The target is an NADPH-dependent FMN reductase-like domain-containing protein from Segniliparus, possibly just one domain of it. Its site comprises a helical stretch from K119 to V134, the following loop from G136 to E141, and loop residues Y99 and N106.

Target sequence: MTNVLVLVGSVRTGSVNRKLAQVAVEAAPEGVSVDIYPGLELLPHFNQDLEDNPPLPDEVVRFKDAVSGADAVLLVTPAYNGAPSAVLKNGIDWASRPYGDGPITNKPVAVIGAAYNPKGGPQSIGFAGAAASVAGGSVIEETVFASIGALPDGEPSGDPQIVEGVKAVLAALVGAAKG

Starting binder: SEEMKELEEELAFIKATEAEMMETLAEQGKMVKGKEKLEHWEKRVAYVEKAFKMMKESVREQMAEVAAAQ

Modelled complex:
Amino acid sequence: MTNVLVLVGSVRTGSVNRKLAQVAVEAAPEGVSVDIYPGLELLPHFNQDLEDNPPLPDEVVRFKDAVSGADAVLLVTPAYNGAPSAVLKNGIDWASRPYGDGPITNKPVAVIGAAYNPKGGPQSIGFAGAAASVAGGSVIEETVFASIGALPDGEPSGDPQIVEGVKAVLAALVGAAKG
Amino acid sequence: SEEMKELEEELAFIKATEAEMMETLAEQGKMVKGKEKLEHWEKRVAYVEKAFKMMKESVREQMAEVAAAQ
């Protein structure tokens, strides 16, 4: 059983990015579990004082354990000011620690996202992937950008190109986890 | 123009971020041991280089569009 952990950078009810993450959950192939990490927004802001003065907060420990236990990580990012959300970036920051040896180290990573802005969306995906790569993750090139204005009724599950793209990303990500 | 100035500031931010990330990756590379881990590190570097190349190209295209509209 290959386990893919999904980190969703949007916290609001009705988020298109959360719906996009749900497409990945429902597209899980046989022998693969795809699970959204609950409560990413509950992580304290990264603060090296917390790291330097153990024990780490319980939320940080639970999050790091989830990343460590995953075979691969799927990042789902909005484009806030053309960049990943603070919530998602904070998750990447914690997953990178301790420096050079965080639970994301050598972990296969993919990035997908949804946004209205057709330039800001791909830019945010790029920033998230770059940050994950610096953090030590093995980020794959396969990705999906969902232009929210083009989605049927705002639903990524209703766009066959998005659904097939997500399936392709998952296949590539699982392949990277097995190699 | 104010729009051009905002794009210039965005490009400068992207370049500064790129420089810092590439420096971090370079320091990581000095500590890499073994053929498999070196190949992994090289792929991570390649990803970051491509991501920033695309970001800079996108902003430069926007700057060209703004300049043409003036």

The binder meets the site with two helices and ends at position 70, so all higher numbers here belong to the target. Each mutant is compared with the parent sequence, the best design up to that point. All structures and affinities are computed, and none has been measured.

R44Y replaces a helix 2 arginine that hydrogen-bonds to the backbone of target S133 and lies against G136 and G137. Predicted affinity is far lower. No reliable pose emerges, perhaps because a rigid ring cannot reproduce arginine's bonding at the end of the target helix.

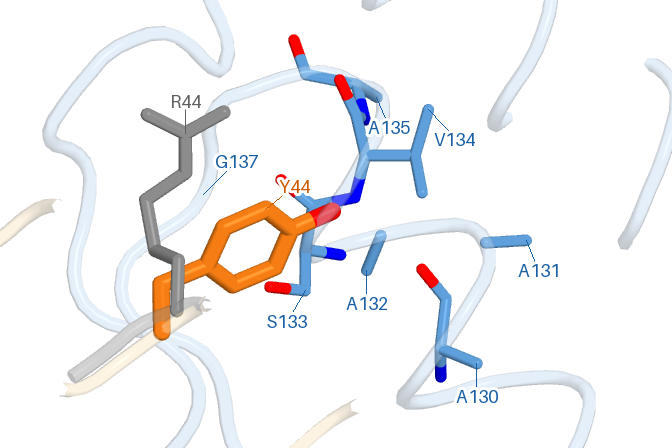
R44Y overlaid on the parent's pose near S133, V134 and G137, with the old side chain gray, the new one orange and target residues blue. These views use one predicted model apiece and draw its polar contacts as dashes; the text counts only contacts that most of the models share.

L25S changes a helix 1 leucine that rests on target V134. The calculation strongly disfavors it and cannot place the binder with confidence. Serine is probably too small and polar to cover the valine.

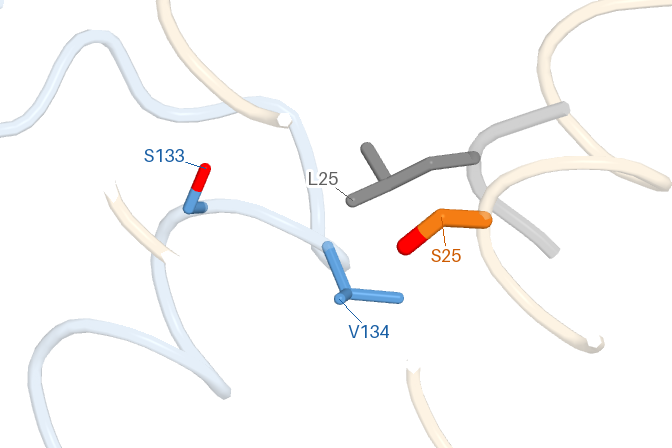
L25S beside target S133 and V134.

R44K puts lysine in place of the arginine that meets target S133, G136 and G137. This is expected to reduce affinity greatly, and the binding mode becomes uncertain. Positive charge alone seems insufficient: lysine lacks the flat guanidinium group with its several hydrogen-bond donors.

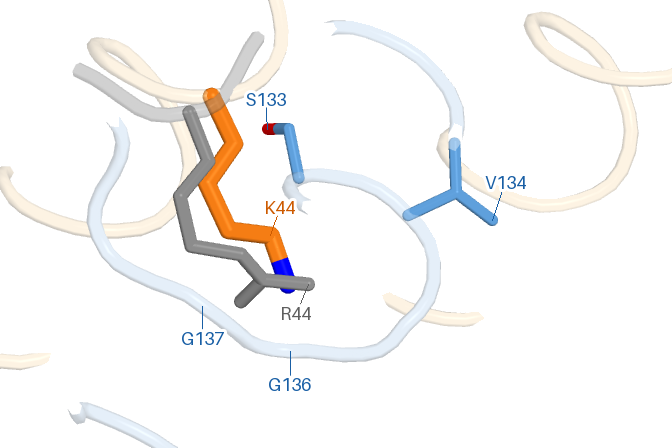
R44K with target S133, V134, G136 and G137.

K50R alters a helix 2 lysine that forms a salt bridge with target E141. The substitution is computed to be favorable and enters the parent sequence. Arginine keeps the bridge and also packs against E141, plausibly because its broad tip suits a carboxylate.

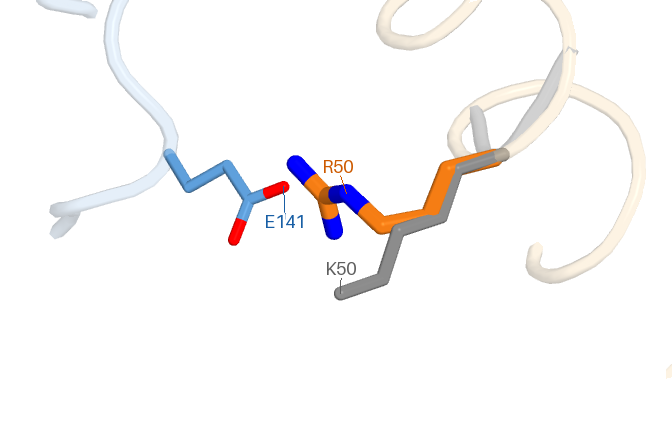
K50R next to target E141.

Y47W exchanges the helix 2 tyrosine lying across target G129, A130, V139 and I140. It is predicted to be very harmful. The model finds no convincing complex, suggesting that the larger indole does not fit between the target's helix and loop.

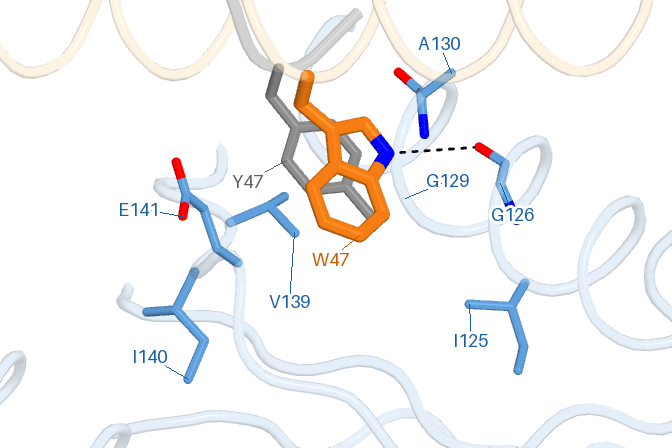
Y47W among target G129, A130, V139 and I140.

T24I replaces a helix 1 threonine touching target V134. Predicted affinity is lower. Isoleucine still touches V134, so the added hydrophobic bulk finds no new partner, and the contacts do not explain the loss.

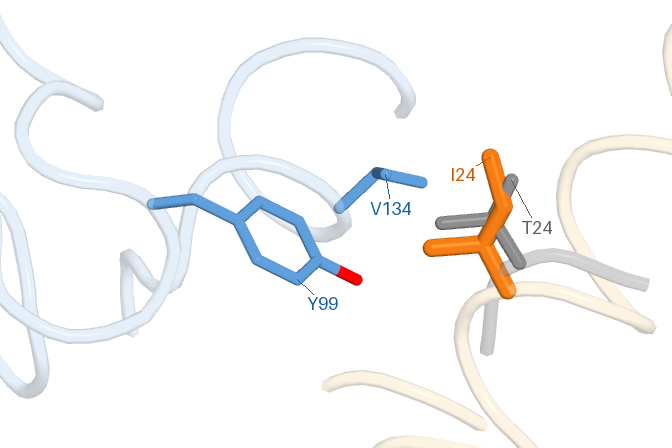
T24I with target Y99 and V134.

R44N shortens the side chain that bonds to the target's S133 backbone and packs against S133, G136 and G137. The calculation disfavors this mutant. Asparagine hydrogen-bonds to the backbone of S133 and G137 but no longer packs on the glycines. Its amide may replace part of arginine's bonding, which would explain a milder penalty than with tyrosine or lysine.

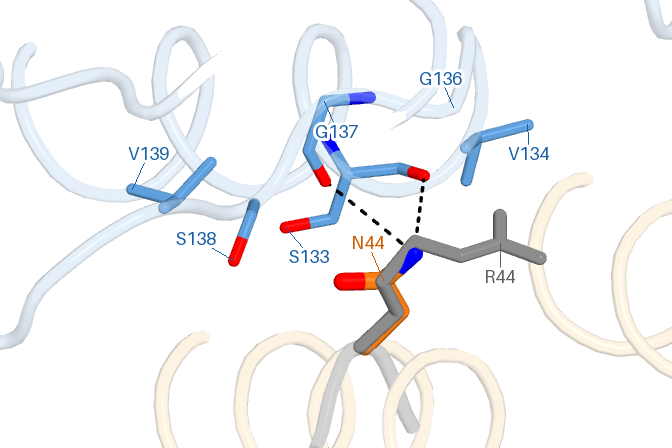
R44N near target S133, G136 and G137.

L38E changes a helix 2 leucine with no persistent target contact. It is expected to enhance affinity and is carried forward. Glutamate makes no lasting contact either, but binder E36 and H40 gain hydrogen bonds to target N106 and S138, respectively, while R44 loses the one from its own backbone to S133. The benefit is presumably indirect, perhaps a shift in how this end of the helix sits.

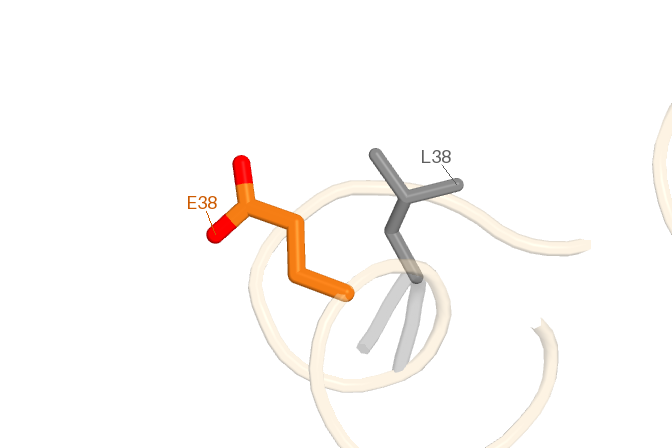
L38E with the old binder overlaid on the new pose and no target residue close enough to draw.

M55Q replaces a helix 2 methionine spanning target Q123, G126 and F127. The result is computed to be highly unfavorable. Glutamine still meets Q123 and F127 and bonds to the Q123 backbone, but leaves G126. Elsewhere, R44 regains its backbone bond to S133 and E36 loses N106. A polar amide is probably a poor cover for this largely nonpolar patch.

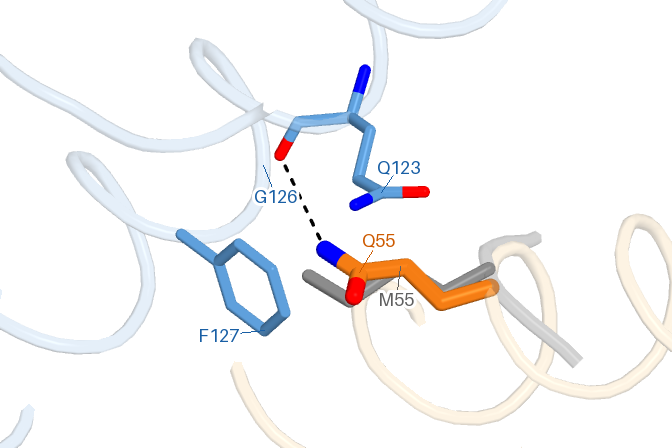
M55Q against target Q123, G126 and F127.

A51F enlarges a helix 2 alanine facing target G126. The mutant is predicted to be harmful. The ring reaches G126, F127 and A130, but binder F52 loses F127, M55 loses G126, and the E36 bond to N106 disappears. The new bulk appears to displace its neighbors.

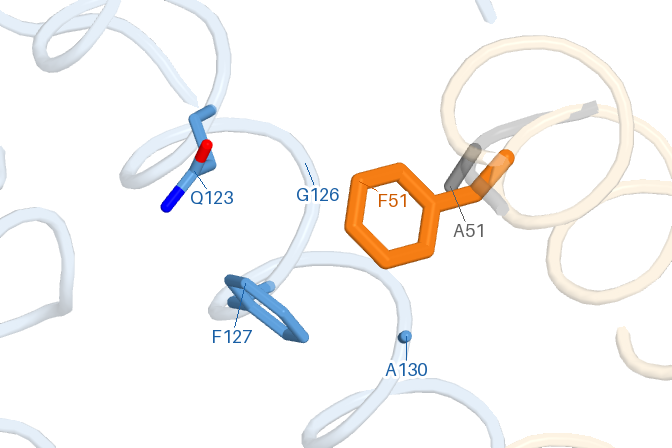
A51F facing target G126, F127 and A130.

M55Y puts a ring in place of the methionine over target Q123, G126 and F127. Predicted affinity drops steeply. Tyrosine keeps Q123 and F127 but, like glutamine, misses G126. R44 recovers its backbone bond to S133, while E36 loses N106 and E65 loses a salt bridge to K119. This spot seems to need a side chain that is both flexible and nonpolar.

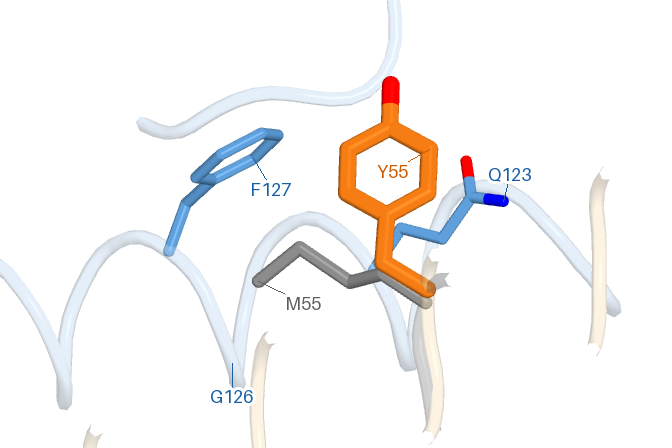
M55Y over target Q123, G126 and F127.

E10N changes a helix 1 glutamate that only grazes target Q123 in the current parent sequence. The calculation favors it, and it is retained. Asparagine hydrogen-bonds to Q123, binder I14 now packs on Q123, and F13 and T17 reach F127. The E36–N106 and H40–S138 bonds are lost, as is R44's packing on G137. The shorter, neutral side chain may let helix 1 settle closer to the target.

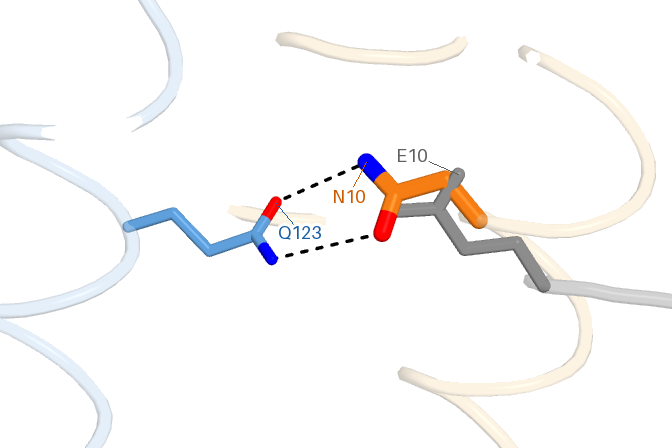
E10N beside target Q123.

V32A trims a binder loop valine that has no regular contact with the target. It is predicted to be harmless, with about the same affinity, and is not adopted. Alanine also stays clear of the target, which likely explains the tolerance.

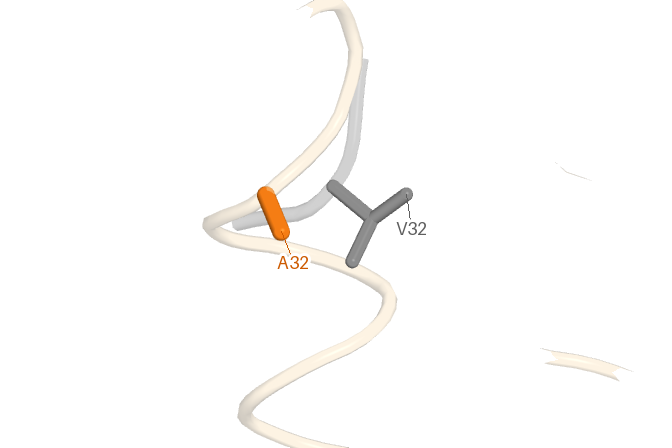
V32A, with no target residue near enough to be shown.

H40L replaces a helix 2 histidine that packs against and hydrogen-bonds to target N106. Predicted affinity is essentially unchanged, and the parent sequence stays. Leucine merely brushes N106 and S138, and R44 loses the bond from its own backbone to S133. These peripheral interactions apparently contribute little.

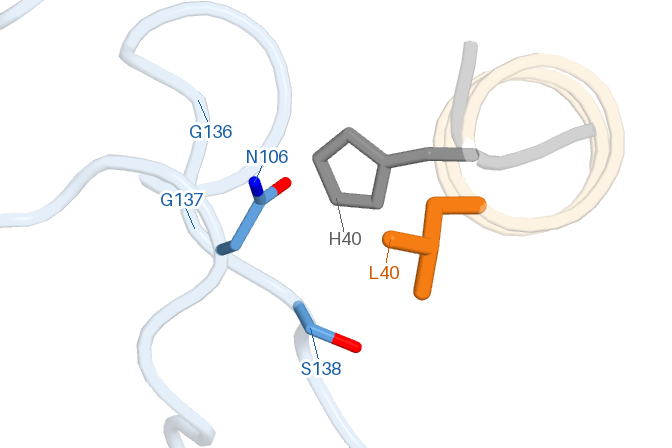
H40L near target N106 and S138.

I14R changes the helix 1 isoleucine resting against target Q123. It is expected to reduce affinity sharply. Arginine hydrogen-bonds to Q123, but N10 loses its bond there, T17 leaves F127 and M21 leaves A131. Helix 2 gains contacts, H40 with S138, R44 with G137 and A51 with G126, evidently without compensating. The long, charged side chain may pry helix 1 away.

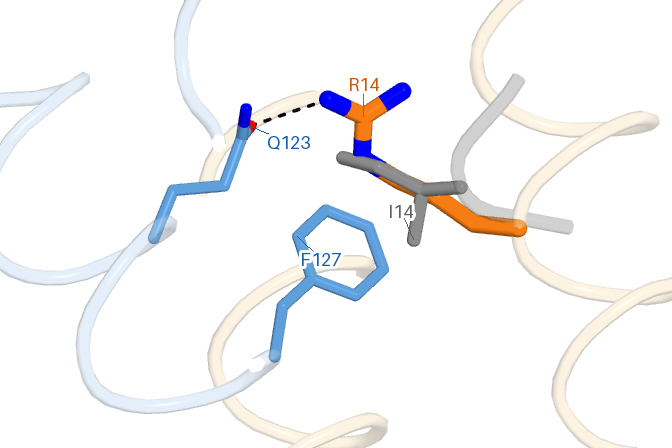
I14R with target Q123 and F127.

F52K replaces a helix 2 phenylalanine packed against target F127 and A130. This is computed to be strongly unfavorable, and no trustworthy pose results. The likely cause is the exchange of aromatic packing for a charge on a hydrophobic surface.

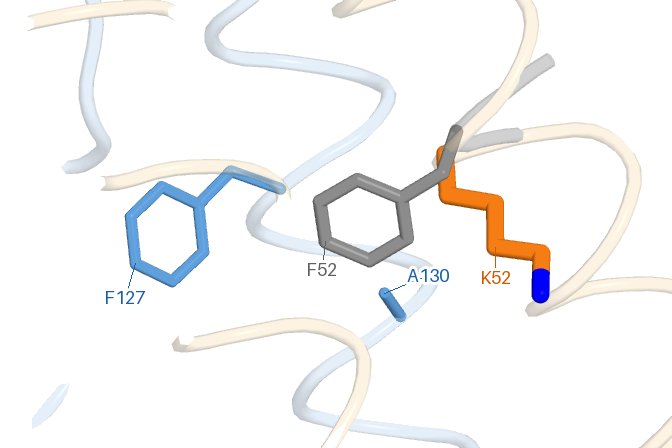
F52K beside target F127 and A130.

The best design combines K50R, L38E and E10N. Its predicted affinity is far higher than that of the starting binder, and its interface is modelled with confidence.

Final binder: SEEMKELEENLAFIKATEAEMMETLAEQGKMVKGKEKEEHWEKRVAYVERAFKMMKESVREQMAEVAAAQ

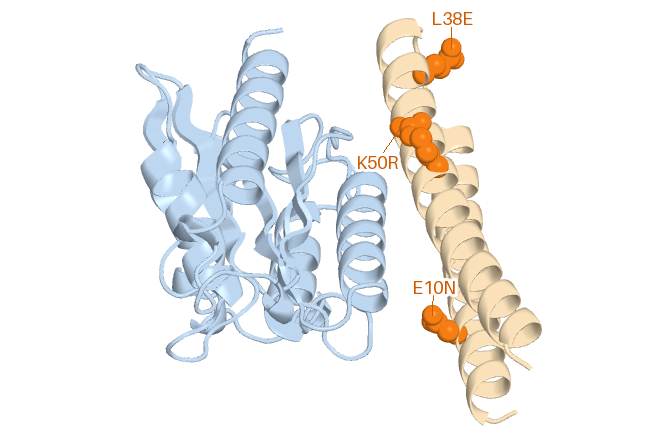
The whole final complex, with the target pale blue, the binder pale orange and side chains that differ from the start as orange spheres.

The predictions favor a closely fitted, mostly nonpolar cover for the target helix: binder L25 on V134, Y47 across G129, A130 and V139, F52 on F127 and A130, and flexible M55 over Q123, G126 and F127. Helix 1 adds F13, I14, T17 and M21 to this face. Around it, the preferred polar residues are arginine at 44 for the S133 backbone, arginine at 50 for E141 and asparagine at 10 for Q123. Glutamate at 38 appears to help indirectly, while positions 32 and 40 tolerate the substitutions tried.

The calculations argue against extra bulk at 47 and 51, isoleucine at 24, and polar or charged replacements at 14, 25, 52 and 55. A new hydrogen bond is not predicted to repay the loss of packing on this surface.